Substitutions in a minibinder against a Roseateles transcriptional regulator

The target was a helix-turn-helix transcriptional regulator from Roseateles sp., possibly a single domain of the protein.

Target sequence: MPAKAVLLSDPLQHLWGQVSERVREARLRRNMTAEQVAKEAGITRVTLHRLEQGDPSVTVATFLKVLDALRLSQDLAEVAEDLERRTPGERLPPRRMPARIRVEDYPQLRQIAWHIHEPGATVSPQEALELYERNWRHVDQALVIPKERALIDKLVATVGKGVFLV

Starting minibinder sequence: SDPRIEAGKRLVRRFMRENPNLTKFEKKRLESNIDFLDELEGDKKFEALFAELMADIYRVIAEIEAKNQ

Structure prediction before any mutation:
Amino acid sequence: MPAKAVLLSDPLQHLWGQVSERVREARLRRNMTAEQVAKEAGITRVTLHRLEQGDPSVTVATFLKVLDALRLSQDLAEVAEDLERRTPGERLPPRRMPARIRVEDYPQLRQIAWHIHEPGATVSPQEALELYERNWRHVDQALVIPKERALIDKLVATVGKGVFLV
Amino acid sequence: SDPRIEAGKRLVRRFMRENPNLTKFEKKRLESNIDFLDELEGDKKFEALFAELMADIYRVIAEIEAKNQ
Repeated sequence: MPAKAVLLSDPLQHLWGQVSERVREARLRRNMTAEQVAKEAGITRVTLHRLEQGDPSVTVATFLKVLDALRLSQDLAEVAEDLERRTPGERLPPRRMPARIRVEDYPQLRQIAWHIHEPGATVSPQEALELYERNWRHVDQALVIPKERALIDKLVATVGKGVFLV
Repeated sequence: SDPRIEAGKRLVRRFMRENPNLTKFEKKRLESNIDFLDELEGDKKFEALFAELMADIYRVIAEIEAKNQ
């Protein structure tokens, strides 16, 4: 039997269409052609066209491959984070990587950045990632506070492109 | 323009004329396929892309017809 048509409710189709449009916009901002993204994702240009037009029948695999080709696969790390009920009014840590990182706020970073002693000293995200990578054997994993774990994870996800060279 | 591109566009436009009650989403899908057909002009992989695109166009049409039965 032929595959059944894939139908989404109007609200779901609207949401999927917004995601699909953002995928297209991300490709354009990177100055990538449809051919370049399709090649990197291992799909045809027609398949990429279907994704970008909000076709609900594209496979999850197609969607994931295109996000990976655009270096956006980390956006998925936040999807379905309903692991614990959120308390109304609870403040969440910022999701964006700050332009400067205060060394004194992060105990293990402060320890491994021994050459930076000035009060209020900052490093860029790239510098912080490199410090953690180069000195990882000196980081006491049991003493990494939750705020610092979040920083390290975000550094790997953004600056490190999902790679942590230790 | 390649006669096959023009034939594909005529097929889609005829379907749209014959089905005036298309949803906004259905209309957008069909119109974007007309635009993509134009993008195939002069493409080095025309034969393969055209065949694949026409198969997708027929699938979209069949989905719309099945919904409206």

All structures and effects on binding described here were predicted by computer, and none were measured.

The first design carried R59E in helix 3 of the binder. R59 formed a salt bridge with target D55 and a hydrogen bond with target S57, while lying near the like-charged target R50. The variant was predicted to bind worse, so the starting sequence remained the working design. The complex could not be modelled with confidence. Glutamate might have complemented R50, but losing the bridge and bringing a negative charge toward D55 probably mattered more.

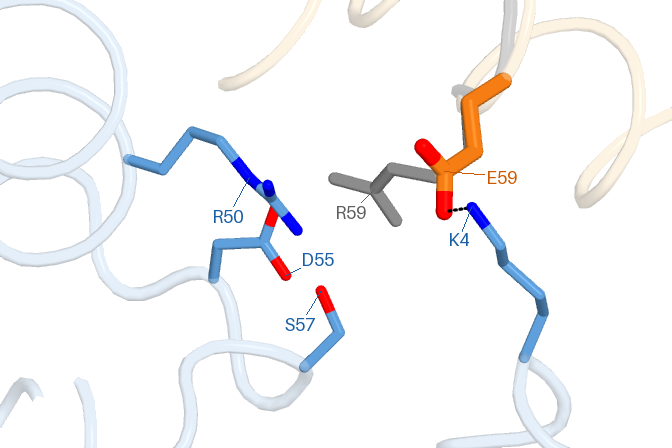
R59E with target K4, R50, D55 and S57, showing the old side chain in gray, the new one in orange and target residues in blue. Only one of the repeated predictions is pictured each time, with dashes for its possible hydrogen bonds; a bond that most other predictions lack is treated as absent in the text.

E52R reversed a different charge in helix 3, where the binder's glutamate hydrogen-bonded to target T44 and rested against both T44 and V46. This substitution was expected to reduce affinity and was discarded. No reliable placement emerged for the binder. Arginine is longer than glutamate and donates hydrogen bonds instead of accepting them, so it may have been a poor replacement beside the threonine hydroxyl.

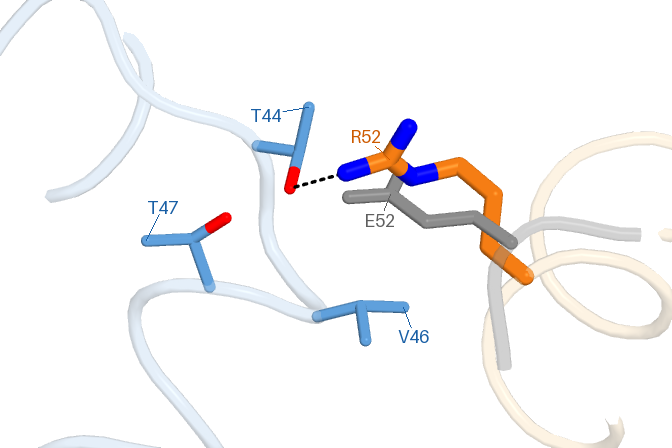
E52R with target T44, V46 and T47.

In the loop between binder helices 2 and 3, D43L replaced an aspartate that formed a salt bridge with target R45. The result was expected to be a weaker binder, and D43 stayed. The modelled binding arrangement was uncertain, but leucine cannot pair with an arginine's charge, making the lost bridge a likely cause.

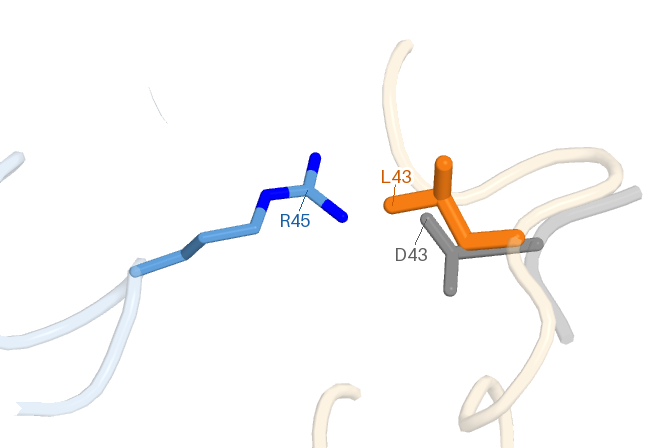
D43L with target R45, the variant superimposed on the earlier design's pose.

E39K altered a glutamate in binder helix 2 that only grazed the same target arginine. Predicted affinity was essentially unchanged, and the substitution was not adopted. The lysine made no lasting contact with the target. Position 39 was apparently too peripheral for even a charge reversal to matter.

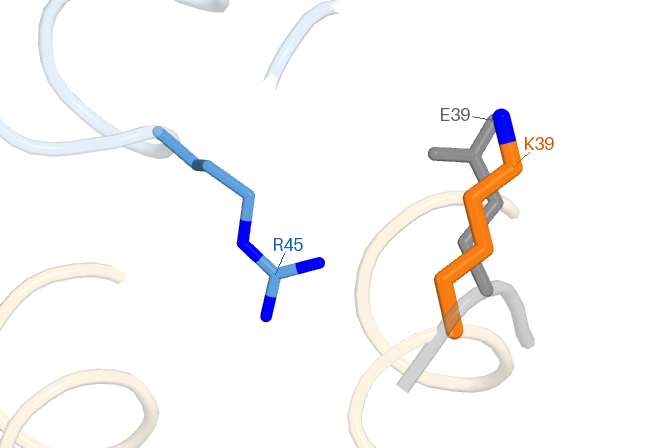
E39K with target R45.

The next design, L49D, put an acid in helix 3 in place of a binder leucine that lightly brushed target R45 and V46. It was predicted to bind about as well as the working design, which kept its leucine. The aspartate did form a salt bridge with R45. The cost of drawing a charged group away from water may have offset that attraction, so a new contact need not bring a net gain.

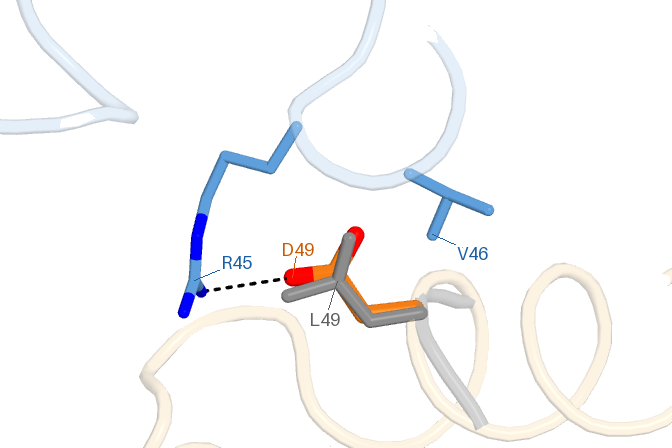
L49D with target R45 and V46.

R59K exchanged one base for another at the binder position that paired with target D55, hydrogen-bonded to S57 and lay close to R50. No appreciable change in affinity was expected, and arginine was retained. Lysine reproduced all of these interactions. Together with R59E, this suggested that a positive charge mattered more here than the particular shape of arginine.

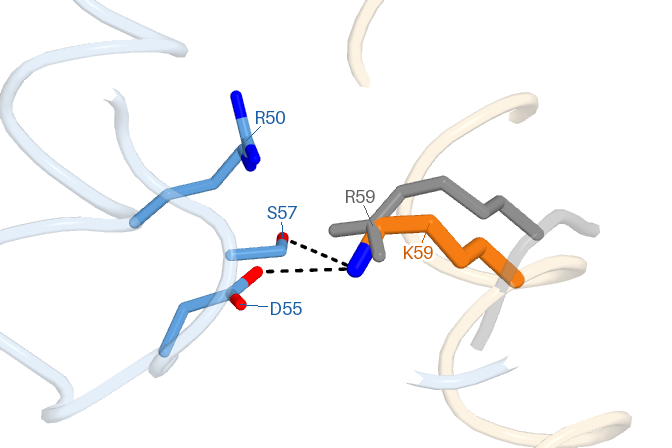
R59K with target R50, D55 and S57.

With L53Y, an aromatic ring replaced the leucine in binder helix 3 that sat against target V46. The design was predicted to bind worse and was set aside. Its position on the target was too uncertain for new contacts to be assigned. Leucine and valine make a compact nonpolar pair, and there may have been too little room for tyrosine or no partner for its hydroxyl.

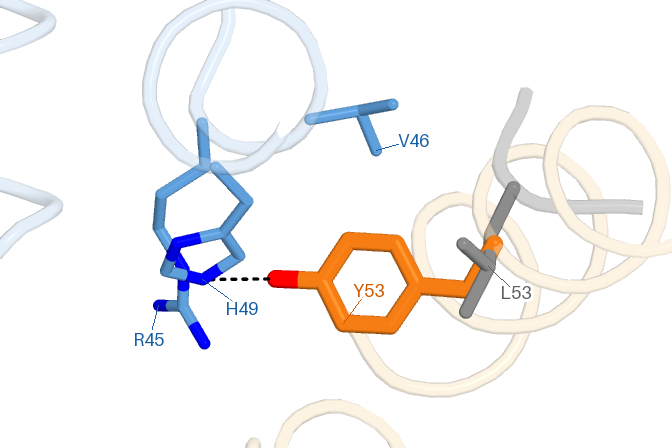
L53Y with target R45, V46 and H49.

R29Q removed a positive charge from binder helix 2, where the arginine made a salt bridge with target D55. This substitution was expected to enhance affinity, and the variant became the working design. Glutamine still engaged D55, now through a hydrogen bond. Since binder R59 already paired with that aspartate, a shorter, neutral donor may have served it without crowding more positive charge near target R50.

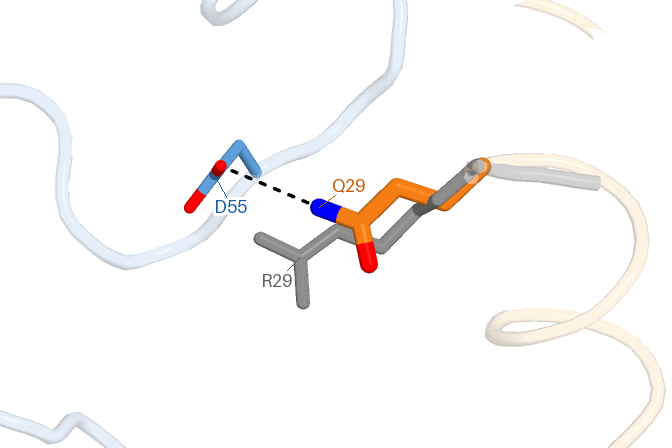
R29Q with target D55.

On this background, K45E changed a lysine in the binder loop that had no persistent contact with the target. The variant was expected to be a stronger binder and was carried forward, giving a working design with R29Q and K45E. The glutamate formed a salt bridge with target R45, joining binder D43. Turning a potentially repulsive charge into an attractive one probably accounted for the gain.

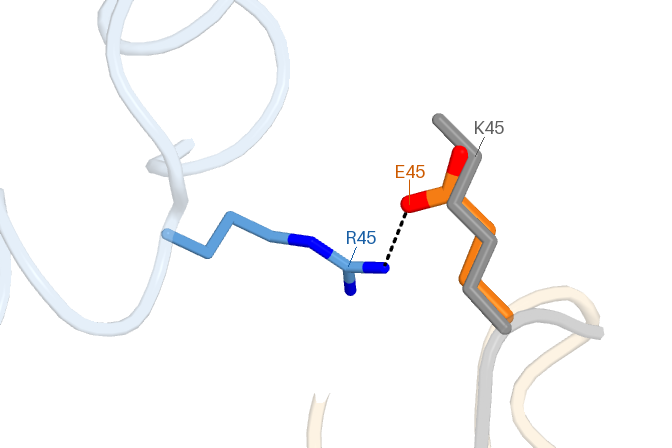
K45E with target R45.

R59E was then tested in the updated working design, where binder R59 still bridged to target D55 and sat near R50. The prediction was for much worse binding, and R59 was kept. Once again, the complex could not be modelled reliably. With position 29 now neutral, R59 provided the remaining salt bridge to D55, which may explain why reversing its charge was so costly.

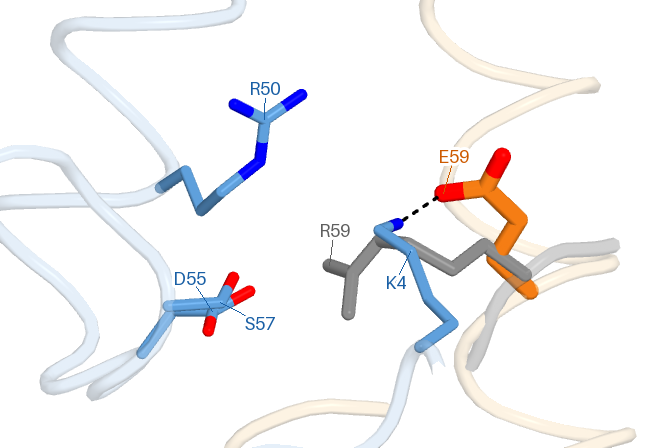
R59E in the binder carrying R29Q and K45E, with target K4, R50, D55 and S57.

S32T added a methyl group to a serine in binder helix 2 that lay against target Q53. Affinity was expected to stay about the same, so the working design kept serine. Threonine hydrogen-bonded to Q53, and binder Q29 also gained hydrogen bonds and close contact with that residue. The contacts alone did not explain why this richer network brought no predicted benefit.

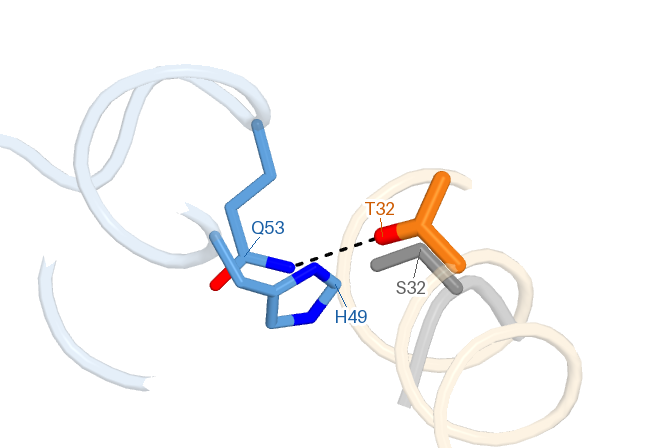
S32T with target H49 and Q53.

At the neighboring position, N33H replaced a binder asparagine that hydrogen-bonded to target H49. This design was predicted to bind better, and N33H joined the working design. The histidine itself made only slight contact with H49. However, binder S32 now hydrogen-bonded to H49 through both its backbone and its side chain, and binder L49 settled against target R45. The benefit therefore seemed indirect, perhaps arising from a small adjustment in how the helices met the target.

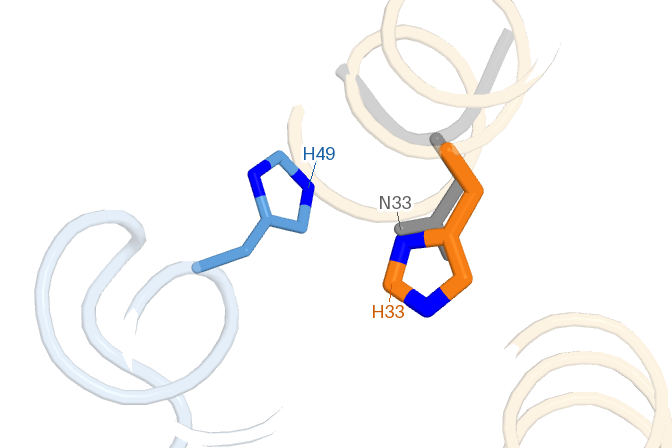
N33H with target H49.

S32G then removed the side chain of that binder serine, which was hydrogen-bonding to target H49 and touching Q53. An increase in affinity was predicted, and the substitution was added to R29Q, K45E and N33H in the working design. Glycine preserved the backbone hydrogen bond to H49, while binder H33 gained a hydrogen bond of its own to the same residue. Glycine usually destabilizes a helix, but here it may have let the backbone and H33 approach more favorably. The earlier neutral result with threonine also suggested that side-chain contacts at position 32 contributed little.

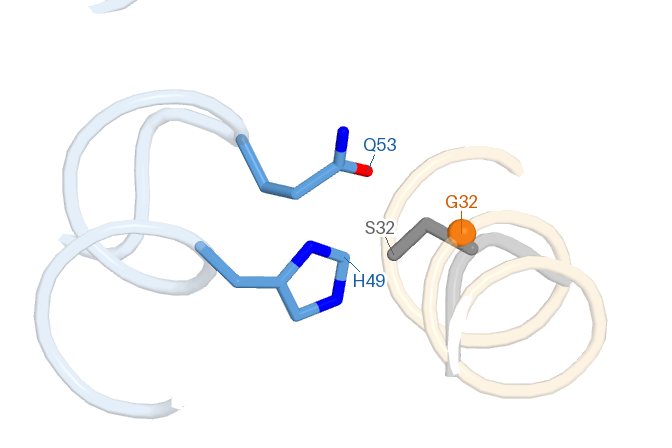
S32G with target H49 and Q53.

Q29E swapped an amide for an acid of similar size at the binder position that hydrogen-bonded to target D55. The variant was expected to be a far weaker binder, and glutamine remained. The binder adopted a different pose, in which E29 formed a salt bridge with target R27. Repulsion from D55 probably disfavored the original arrangement. Both arginine and glutamine could donate a hydrogen bond to that aspartate, whereas a charged glutamate could not.

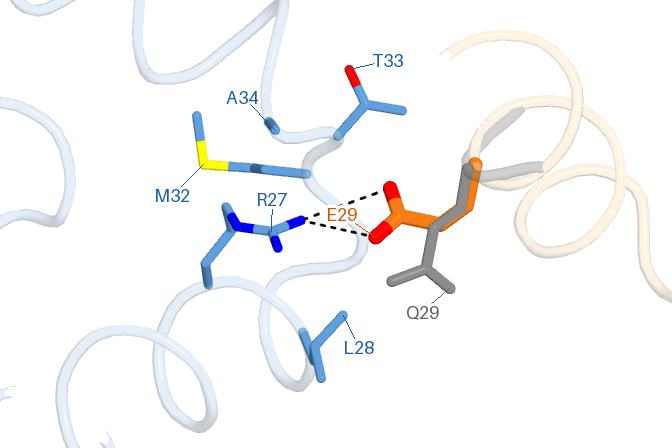
Q29E with target R27, L28, M32, T33 and A34, the old binder superimposed on the new pose.

Near the end of binder helix 3, A66I enlarged an alanine that had no consistent contact with the target. The substitution was predicted to be neutral for binding and was not kept. Isoleucine made no stable contact either, so its extra nonpolar surface presumably had nothing to cover.

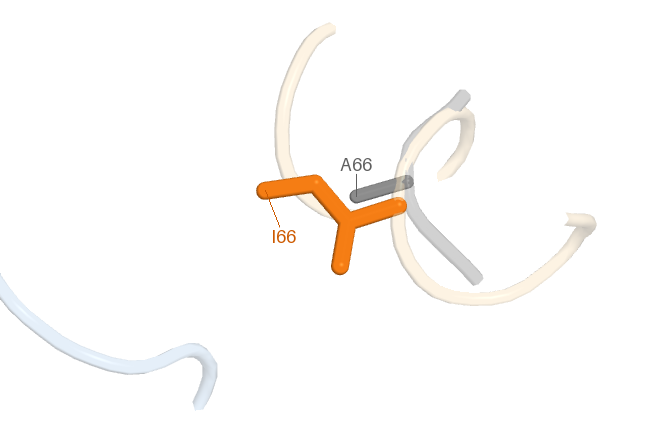
A66I, with no target residue near enough to be drawn.

D56Y replaced an aspartate in binder helix 3 that lay along target R50 and formed a salt bridge with it, despite being near the like-charged target D55. This was expected to reduce affinity sharply, and the working design was left unchanged. Tyrosine still lay against R50 and hydrogen-bonded to D55, but the bridge was gone. Binder Q29 and R59 also lost their bonds to D55, and binder K28 lost its hydrogen bond to the backbone of target Q53. The bulky ring appeared to disrupt the surrounding polar network as well as removing a useful charge.

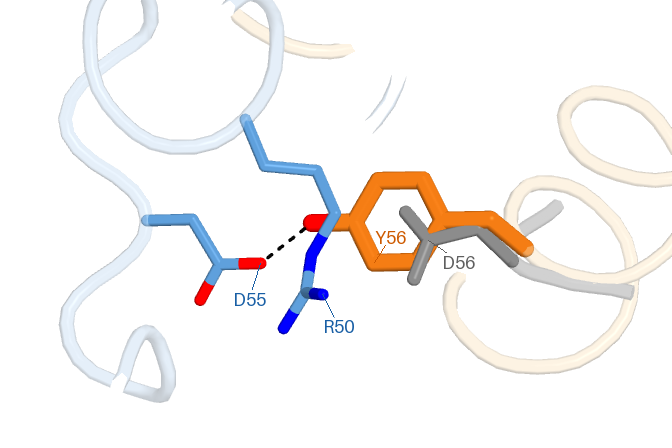
D56Y with target R50 and D55.

The best design overall combined R29Q, S32G, N33H and K45E. It was predicted to bind far better than the starting minibinder, and its interface was modelled with confidence.

Final sequence: SDPRIEAGKRLVRRFMRENPNLTKFEKKQLEGHIDFLDELEGDKEFEALFAELMADIYRVIAEIEAKNQ

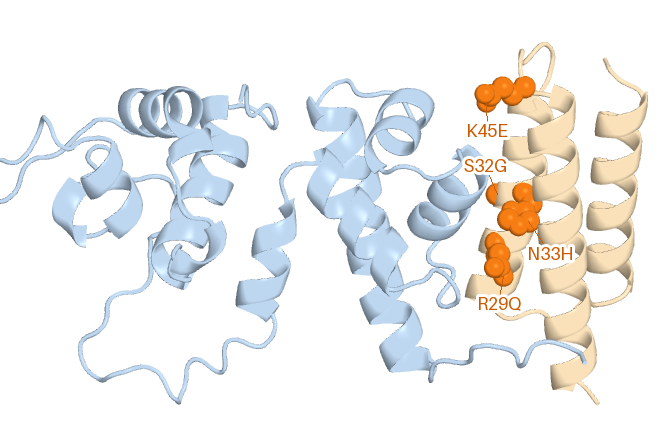
The final complex, with the target in pale blue, the binder in pale orange and side chains that differ from the start as orange spheres.

The predictions favored a binder that matched the target's charges locally. Target R45 was best served by acids at binder loop positions 43 and 45, while neighboring binder K44 paired with target E35. Target R50 suited the small acid at binder position 56. Target D55 favored arginine or lysine at position 59 and, among the residues tried, neutral glutamine at position 29. At target H49, the preferred combination was glycine at binder position 32, bonding through its backbone, and histidine at 33.

Around target T44 and V46, the models favored keeping binder E52 as a hydrogen-bond acceptor and L53 as a modestly sized nonpolar partner. Binder F36 covered target R45, V46 and H49, and binder F25 rested on target Q13 and the G54 to P56 loop, although neither phenylalanine was varied. The predictions argued against acids at binder positions 29 and 59, arginine at 52, removal of the charge at 43, and bulky tyrosine at 53 or 56. The substitutions tried at 39, 49 and 66 offered no expected gain in affinity.